# A nanobody against a Spirulina subsalsa response regulator

A helix-borne phenylalanine, with a tryptophan one turn away, marked this site on a response regulator from Spirulina subsalsa. All structures and effects on binding were computed, not measured.

Target, possibly one domain of the protein: MSQVLIIDQSPSFRQKLASLLQSCNCSVVEAEDGLEAQVKFAEHLPDLVITDTIVPSLNGYQFCTWLRNHPHWNQVPVVFCSNRNTEFDRMWGLKKGANAYVVKSAMSQELPPILAILLRSGMQVKQVA

Starting nanobody: QVQLVEYGGGSVQAGGYLRLSCVASGSIDEDTLLGWYRQAPGKERELVASIARDGDAWYADSVKGRFTISRDNAKNTVYLQMNSLKPEDTAVYYCAAYHLFKDQREYWGQGTQVTVSS

This is the structural model for those sequences.
Amino acid sequence: MSQVLIIDQSPSFRQKLASLLQSCNCSVVEAEDGLEAQVKFAEHLPDLVITDTIVPSLNGYQFCTWLRNHPHWNQVPVVFCSNRNTEFDRMWGLKKGANAYVVKSAMSQELPPILAILLRSGMQVKQVA
Amino acid sequence: QVQLVEYGGGSVQAGGYLRLSCVASGSIDEDTLLGWYRQAPGKERELVASIARDGDAWYADSVKGRFTISRDNAKNTVYLQMNSLKPEDTAVYYCAAYHLFKDQREYWGQGTQVTVSS
Repeated sequence: MSQVLIIDQSPSFRQKLASLLQSCNCSVVEAEDGLEAQVKFAEHLPDLVITDTIVPSLNGYQFCTWLRNHPHWNQVPVVFCSNRNTEFDRMWGLKKGANAYVVKSAMSQELPPILAILLRSGMQVKQVA
Repeated sequence: QVQLVEYGGGSVQAGGYLRLSCVASGSIDEDTLLGWYRQAPGKERELVASIARDGDAWYADSVKGRFTISRDNAKNTVYLQMNSLKPEDTAVYYCAAYHLFKDQREYWGQGTQVTVSS
């Protein structure tokens, strides 16, 4: 069973995302900001991270960079899930090392197939709409 | 509000080079990306390069290795060095600015024409 860390400031959004992930047979660890997320990542060693771009303390881009610069965790899949949807947002997320960028309004449709690919190990999704 | 003015467009033969510059003014903070869009006739505009305040840069696959983006933060100026130009690079090039953590509004100027002849 895969474990997913979700990072989002909104308790109601985390509940929605957790329910979706549980329907995909994933267990969930939650964090509401980037610094809490670092502690929980080290504690739980999740298989994948889903993060908003804007979160307190350490934003989602900074969290992704932290993982990519880590000697042992630099290959853990990261998916951005955010309300922001410009080309700048999407391309900057991928530049920082994310495997996919999903707009929150489309997550029920787009996230399950992305999770299936990324949790198989060794596969990366470069961008999905 | 951000205002952007592009310079340096023109005509060049294939294999040549051009350097575009753009002066930005207004609300430029530490989390503002600067970049370049282009739009060829009959095509949608595309983001070709962007750069953060610290110099970290992104490039579209179509221009990697040929184009270099840079910025001078003291002058609020962004540059696009365009080498090994091809006819398919022919487009209007727009300087652009985007605040990563604000209102999702993309700002861009009036554009400058680049024409690459074979």

Numbering runs sequentially along each chain, following no antibody scheme. Initially, framework and CDR residues surrounded the target's Phe88, CDR2 met its Trp92, Lys95 and Lys96, and CDR3 ran past its Arg84 toward Tyr61. Every replacement was made in the binder, on the best design so far, called the parent sequence.

## 1. Phe101 to Leu

Phe101 in CDR3 lay against the target's Ile54, Asn59 and Tyr61. With Leu, the target was predicted to be bound about as well as by the parent sequence. Of those three, Leu reached only Tyr61, suggesting that the ring was dispensable. The mutant was not kept.

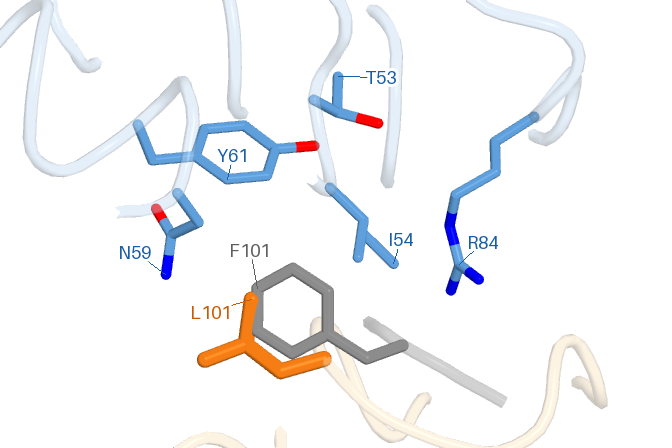
Phe101 to Leu near Ile54, Asn59 and Tyr61, with the old side chain gray, the new orange and target residues blue. Dashes in these pictures mark polar contacts in a single prediction; the description keeps to bonds found in a majority of the models.

## 2. His99 to Asn and Glu106 to Ile

In CDR3, His99 hydrogen-bonded through its backbone to the target's Arg84, while Glu106 touched Thr86 and Phe88. The modelled mutant was seemingly a stronger binder and became the parent sequence. Asn99 kept the bond, Ile106 touched Phe88, and the binder's Ala57 gained a backbone hydrogen bond to the target's Lys95. A hydrophobic side chain may suit Phe88 better than a carboxylate, but neither replacement was tested alone.

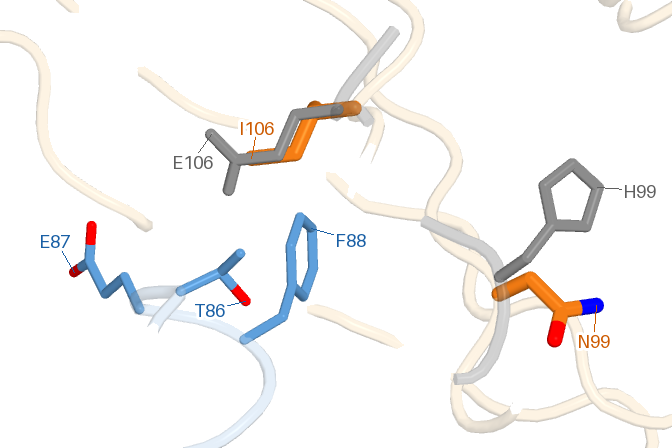
Glu106 to Ile and His99 to Asn, with target Thr86, Glu87 and Phe88.

## 3. Gln104 to Ser

Gln104 in CDR3 rested on the target's Arg84 and Thr86. The computed verdict on Ser was strongly unfavorable. No reliable complex emerged, leaving the cause unclear.

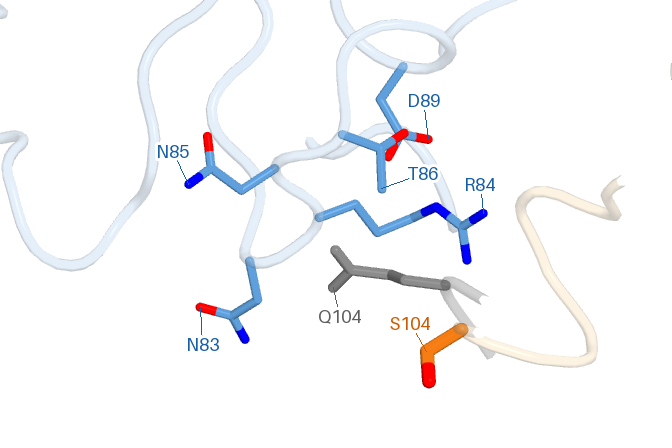
Gln104 to Ser, overlaid on the earlier pose, near target Arg84 and Thr86.

## 4. Ser50 to Lys

Ser50 in CDR2 bordered the target's Phe88. With Lys introduced, predicted affinity fell sharply. The mutant could not be placed with confidence, probably because a long, charged side chain crowded the space around the ring.

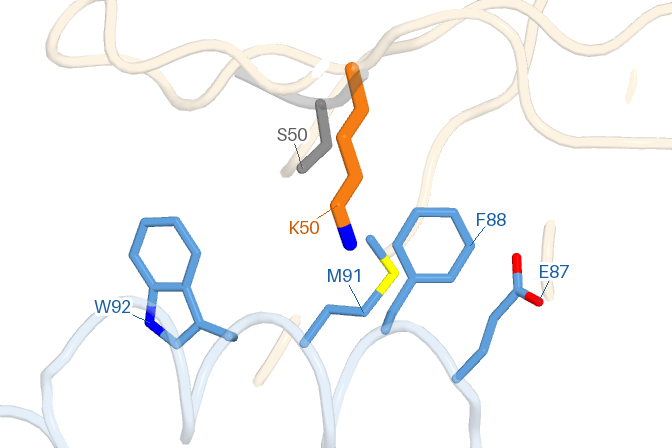
Ser50 to Lys beside target Phe88 and Trp92.

## 5. Glu30 to Ser and Gln104 to Ser

Glu30 in CDR1 had no steady contact, whereas Gln104 touched the target's Arg84 and Thr86. The mutant's modelled interface bound far worse. Ser30 stayed unengaged and Ser104 made a backbone hydrogen bond to Arg84, but the binder's Trp58 lost the target's Trp92 and Lys95, and its Tyr98 lost Thr86. Ser104, already costly alone, was the likelier cause.

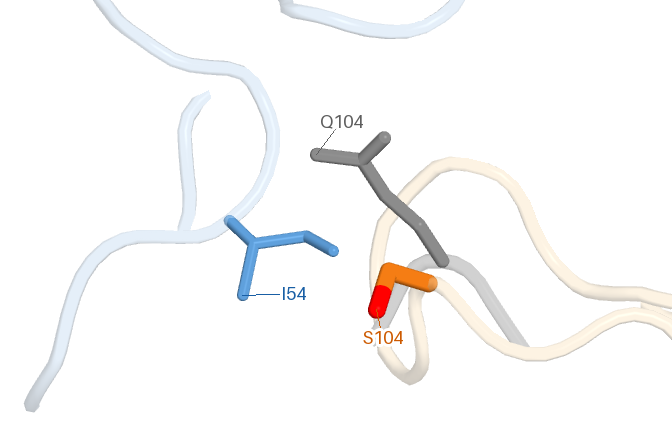
Gln104 to Ser, with the old binder overlaid on the new pose and target Ile54 drawn.

## 6. Phe101 to Leu

Phe101 now touched the target's Asn59 and Tyr61. With Leu, predicted binding went up, and the replacement was carried forward. Leu held both contacts. The binder's Asp56 gained contact with the target's Trp92 as Trp58 lost it, and Ile106 reached the target's Thr86. Since Leu had been neutral earlier, its benefit apparently depended on the residues at 99 and 106.

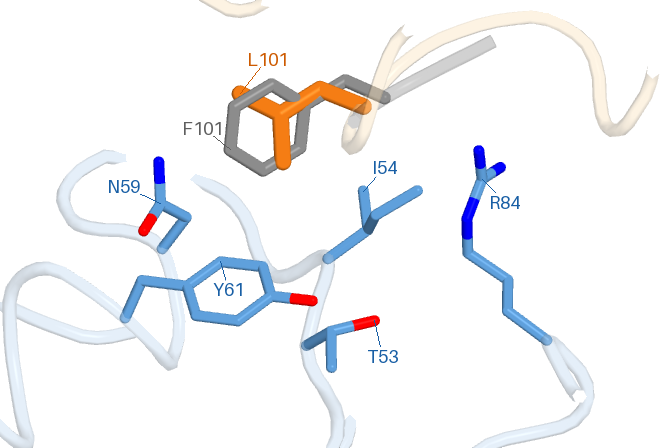
Phe101 to Leu beside target Asn59 and Tyr61.

## 7. Lys102 to Arg

Lys102 in CDR3 made a backbone hydrogen bond to the target's Arg84. With Arg, the target was expected to be bound about equally well, so the parent sequence stood. The bond persisted, as suits a main-chain contact, and the binder's Trp58 regained the target's Trp92.

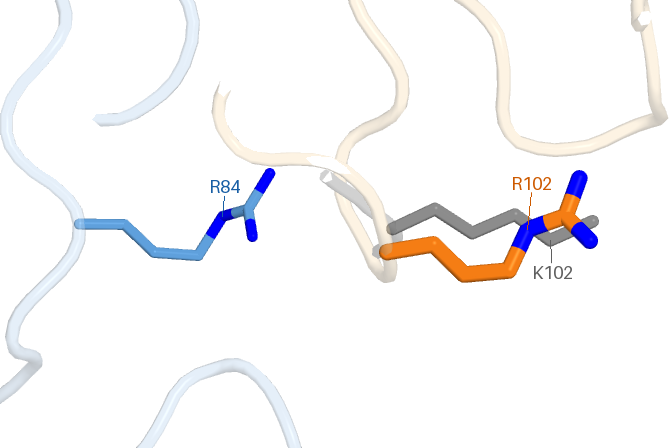
Lys102 to Arg beside target Arg84.

## 8. Leu33 to Val and Tyr98 to Phe

Leu33 in CDR1 bridged the target's Phe88 and Trp92. Tyr98 in CDR3 hydrogen-bonded to its Arg84 and Asp89 and lay against Thr86, Phe88 and Asp89. In the model, this mutant appeared a much weaker binder. It found no dependable pose. Losing the hydroxyl, shortening the hydrophobic bridge, or both could have been responsible.

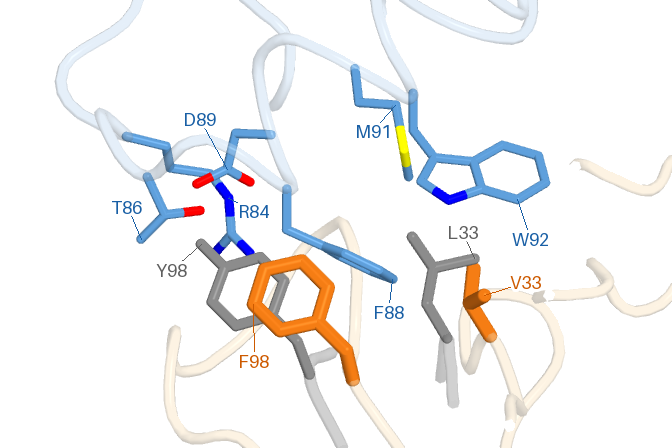
Tyr98 to Phe and Leu33 to Val, with target Arg84, Phe88, Asp89 and Trp92.

## 9. Leu34 to Met

Leu34 in CDR1 had no lasting contact with the target. The computed effect of Met was neutral, and it was not adopted. Met likewise stayed out of the interface.

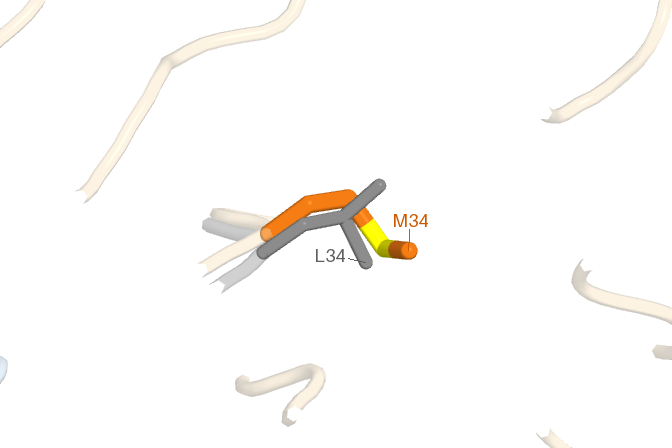
Leu34 to Met, with no target residue close enough to draw.

## 10. Asp56 to Phe and Gln104 to Trp

Asp56 in CDR2 touched the target's Trp92 and formed salt bridges with Lys95 and Lys96, while Gln104 leaned on Arg84. With both aromatics introduced, predicted affinity dropped steeply. No credible pose remained. Phe could not pair with the lysines, and Trp's bulk may have added to the cost.

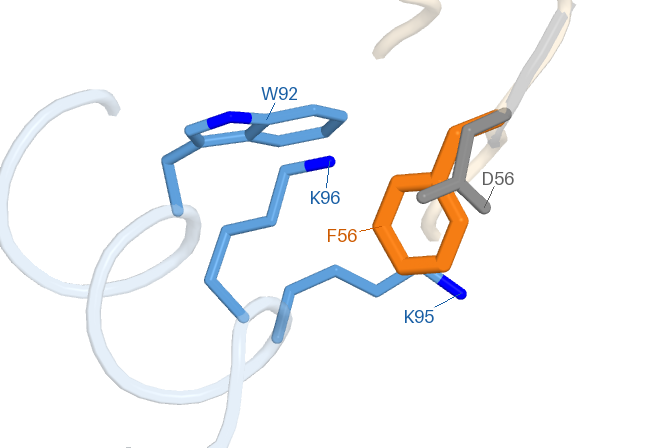
Asp56 to Phe, overlaid on the earlier pose, with target Trp92, Lys95 and Lys96.

## 11. Asp56 to Lys and Lys102 to Glu

These charge reversals affected Asp56, partner of the target's Lys95 and Lys96, and Lys102, whose backbone bonded to Arg84. The interface was predicted to bind much worse. The complex became uncertain. Repulsion between Lys56 and the target's lysines was plausible, although Glu102 could have contributed.

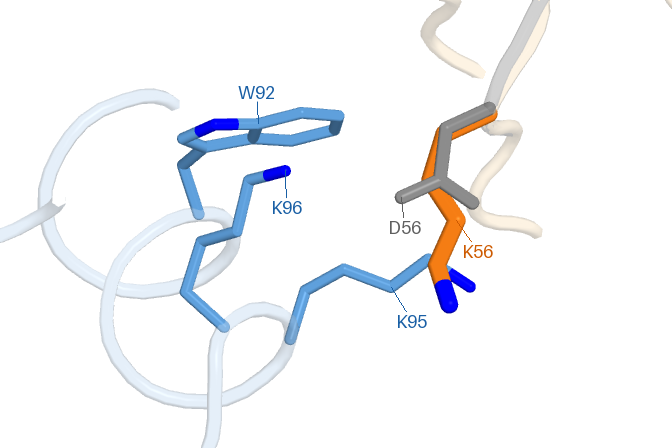
Asp56 to Lys, overlaid on the earlier pose, with target Trp92, Lys95 and Lys96.

## 12. Arg53 to Asp

Arg53 in CDR2 made no consistent target contact. With Asp, predicted binding stayed put, as did the parent sequence. Asp also found no partner, which probably made its charge unimportant.

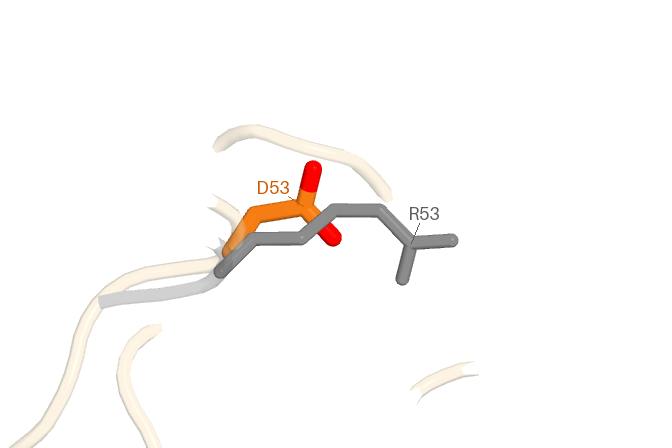
Arg53 to Asp, with no target residue near enough to show.

## 13. Ala57 to Gly and Leu101 to Val

The backbone of Ala57 in CDR2 bonded to the target's Lys95, and Leu101 touched Asn59 and Tyr61. After both replacements, the target was predicted to be bound less well. Gly kept its bond, but Val touched the target's Ile54 instead. The binder's Leu100 lost Trp92 and its Lys102 lost the Arg84 bond, although its Ser50 and Trp58 both gained contact with Trp92. Shorter Val may have shifted CDR3, but Gly's role was not isolated.

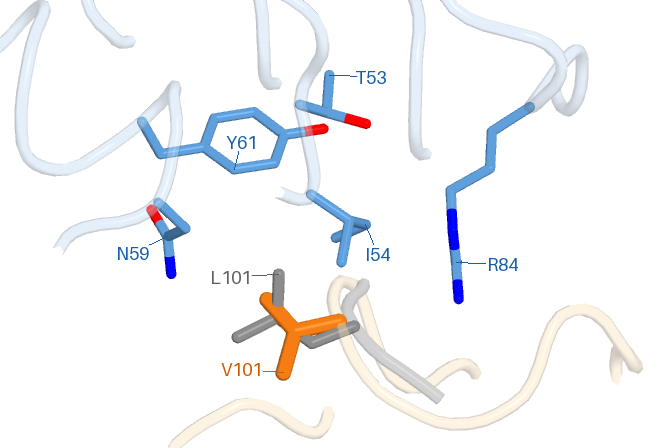
Leu101 to Val near target Ile54, Asn59 and Tyr61.

## 14. Ala52 to Trp

Ala52 in CDR2 sat against the target's Trp92. The Trp mutant was modelled as a far weaker binder. It had no convincing pose, presumably because a second indole could not fit where a methyl group had.

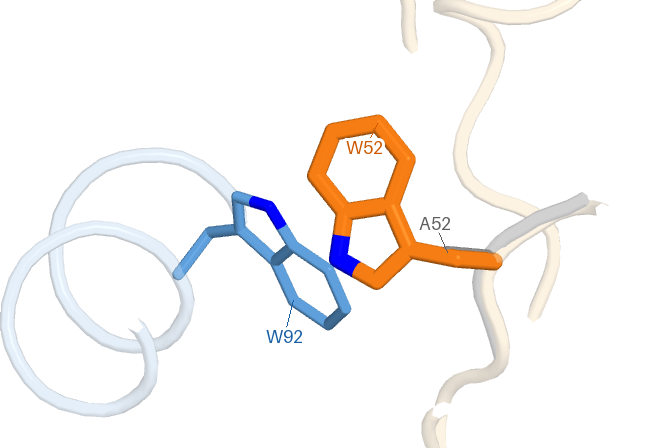
Ala52 to Trp, overlaid on the earlier pose, against target Trp92.

## 15. Gln104 to Glu

Gln104 lay against the target's Arg84. The prediction for Glu was neutral, and Gln was retained. The similarly shaped Glu kept the contact but formed no salt bridge.

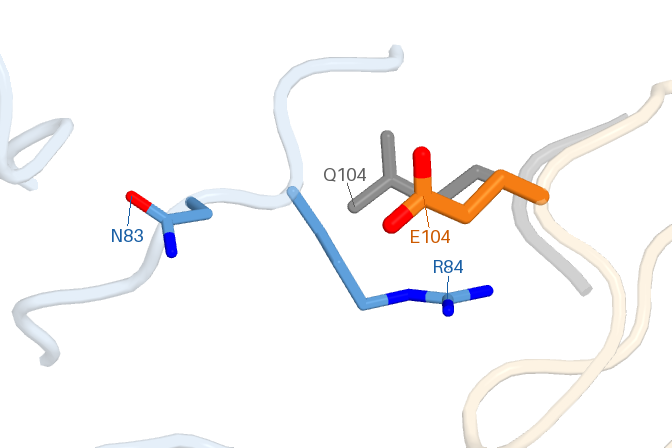
Gln104 to Glu near target Asn83 and Arg84.

## 16. Gln104 to Gly

This replacement removed the side chain resting on the target's Arg84. Predicted affinity rose, and the mutant became the parent sequence. Gly only grazed Arg84, so contacts did not explain the gain. Because small Ser had fared badly in an earlier background, glycine's backbone freedom seemed a likelier reason than size.

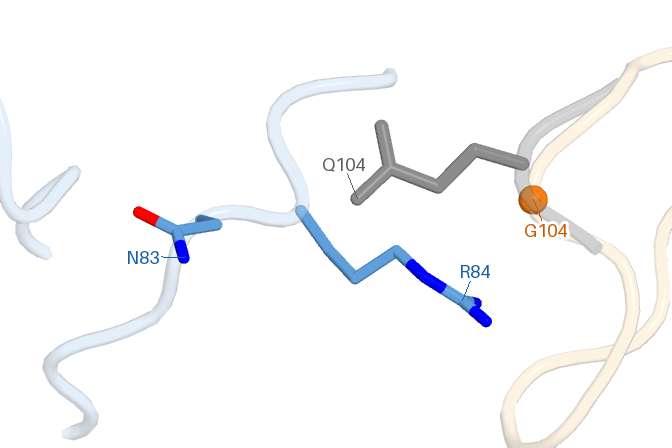
Gln104 to Gly near target Asn83 and Arg84.

## 17. Leu33 to Ile and Tyr98 to Lys

Leu33 spanned the target's Phe88 and Trp92, while Tyr98 touched Phe88 and hydrogen-bonded to Arg84 and Asp89. The mutant's computed interface bound far worse. No trustworthy pose was found. As in mutant 8, position 33 became beta-branched and position 98 lost its phenol, so the effects remained inseparable.

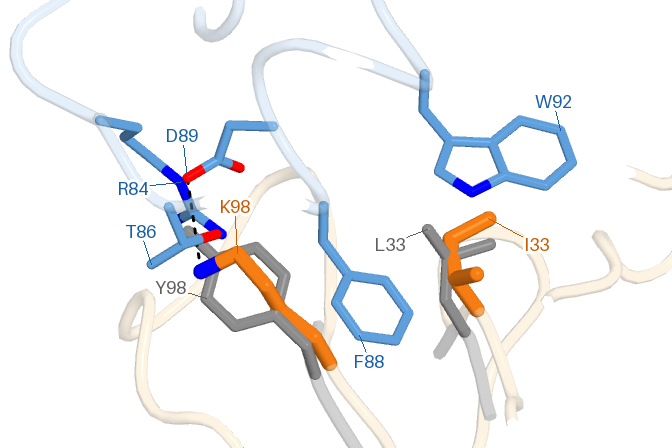
Tyr98 to Lys and Leu33 to Ile, with target Arg84, Phe88, Asp89 and Trp92.

## 18. Asp56 to Tyr

Asp56 touched the target's Trp92 and paired with Lys95. With Tyr, predicted binding went down sharply. The pose was no longer well defined. This single replacement, consistent with the Phe and Lys mutants, suggested a need for a small acidic residue.

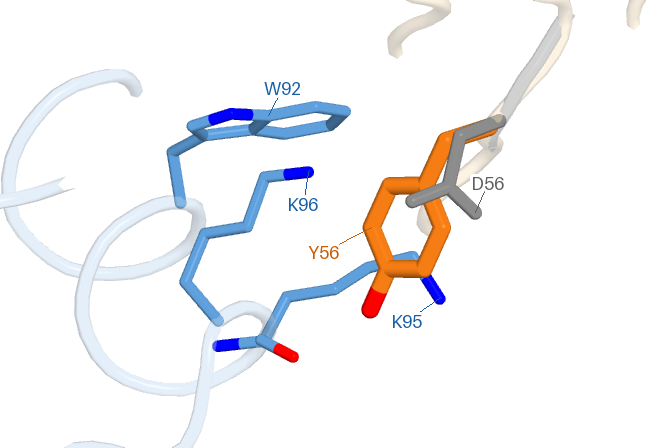
Asp56 to Tyr, overlaid on the earlier pose, with target Trp92, Lys95 and Lys96.

## What the target wants

The best design was mutant 16, combining Asn99, Leu101, Gly104 and Ile106. It had a confidently modelled interface and was predicted to bind far better than the start.

Final nanobody: QVQLVEYGGGSVQAGGYLRLSCVASGSIDEDTLLGWYRQAPGKERELVASIARDGDAWYADSVKGRFTISRDNAKNTVYLQMNSLKPEDTAVYYCAAYNLLKDGRIYWGQGTQVTVSS

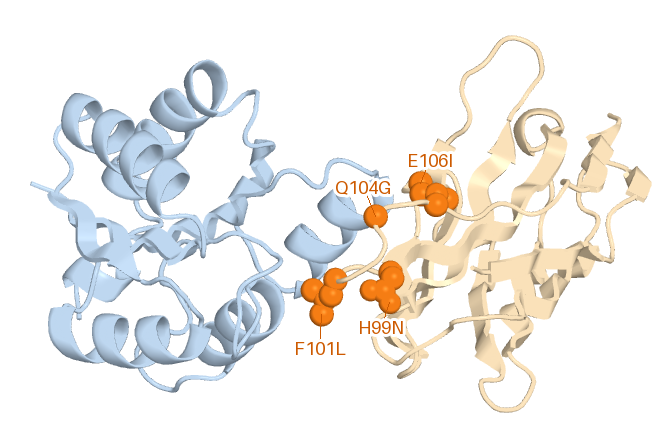
The final complex, with the target pale blue, the binder pale orange and changed side chains as orange spheres.

The predictions favored a close, largely hydrophobic enclosure for the target's Phe88, built from the binder's Leu33, Tyr37, Leu47, Ser50, Ala96, Tyr98 and Ile106. The target's Trp92 was met by Leu33, Leu100 and small Ala52, and its Met91 by Trp58. Polar anchors came from Asp56 and the Ala57 backbone at the target's Lys95, Tyr98 at its Arg84 and Asp89, and the backbone of binder residues 99, 100 and 102 at Arg84.

In CDR3, the predictions preferred Leu101 against the target's Tyr61, once Asn99 and Ile106 were present, and Gly at 104. They argued against long or bulky residues at binder positions 50 and 52, losing the acid at 56, Ser at 104, and replacing Leu33 and Tyr98 together. The replacements tried alone at 34, 53 and 102 made little predicted difference.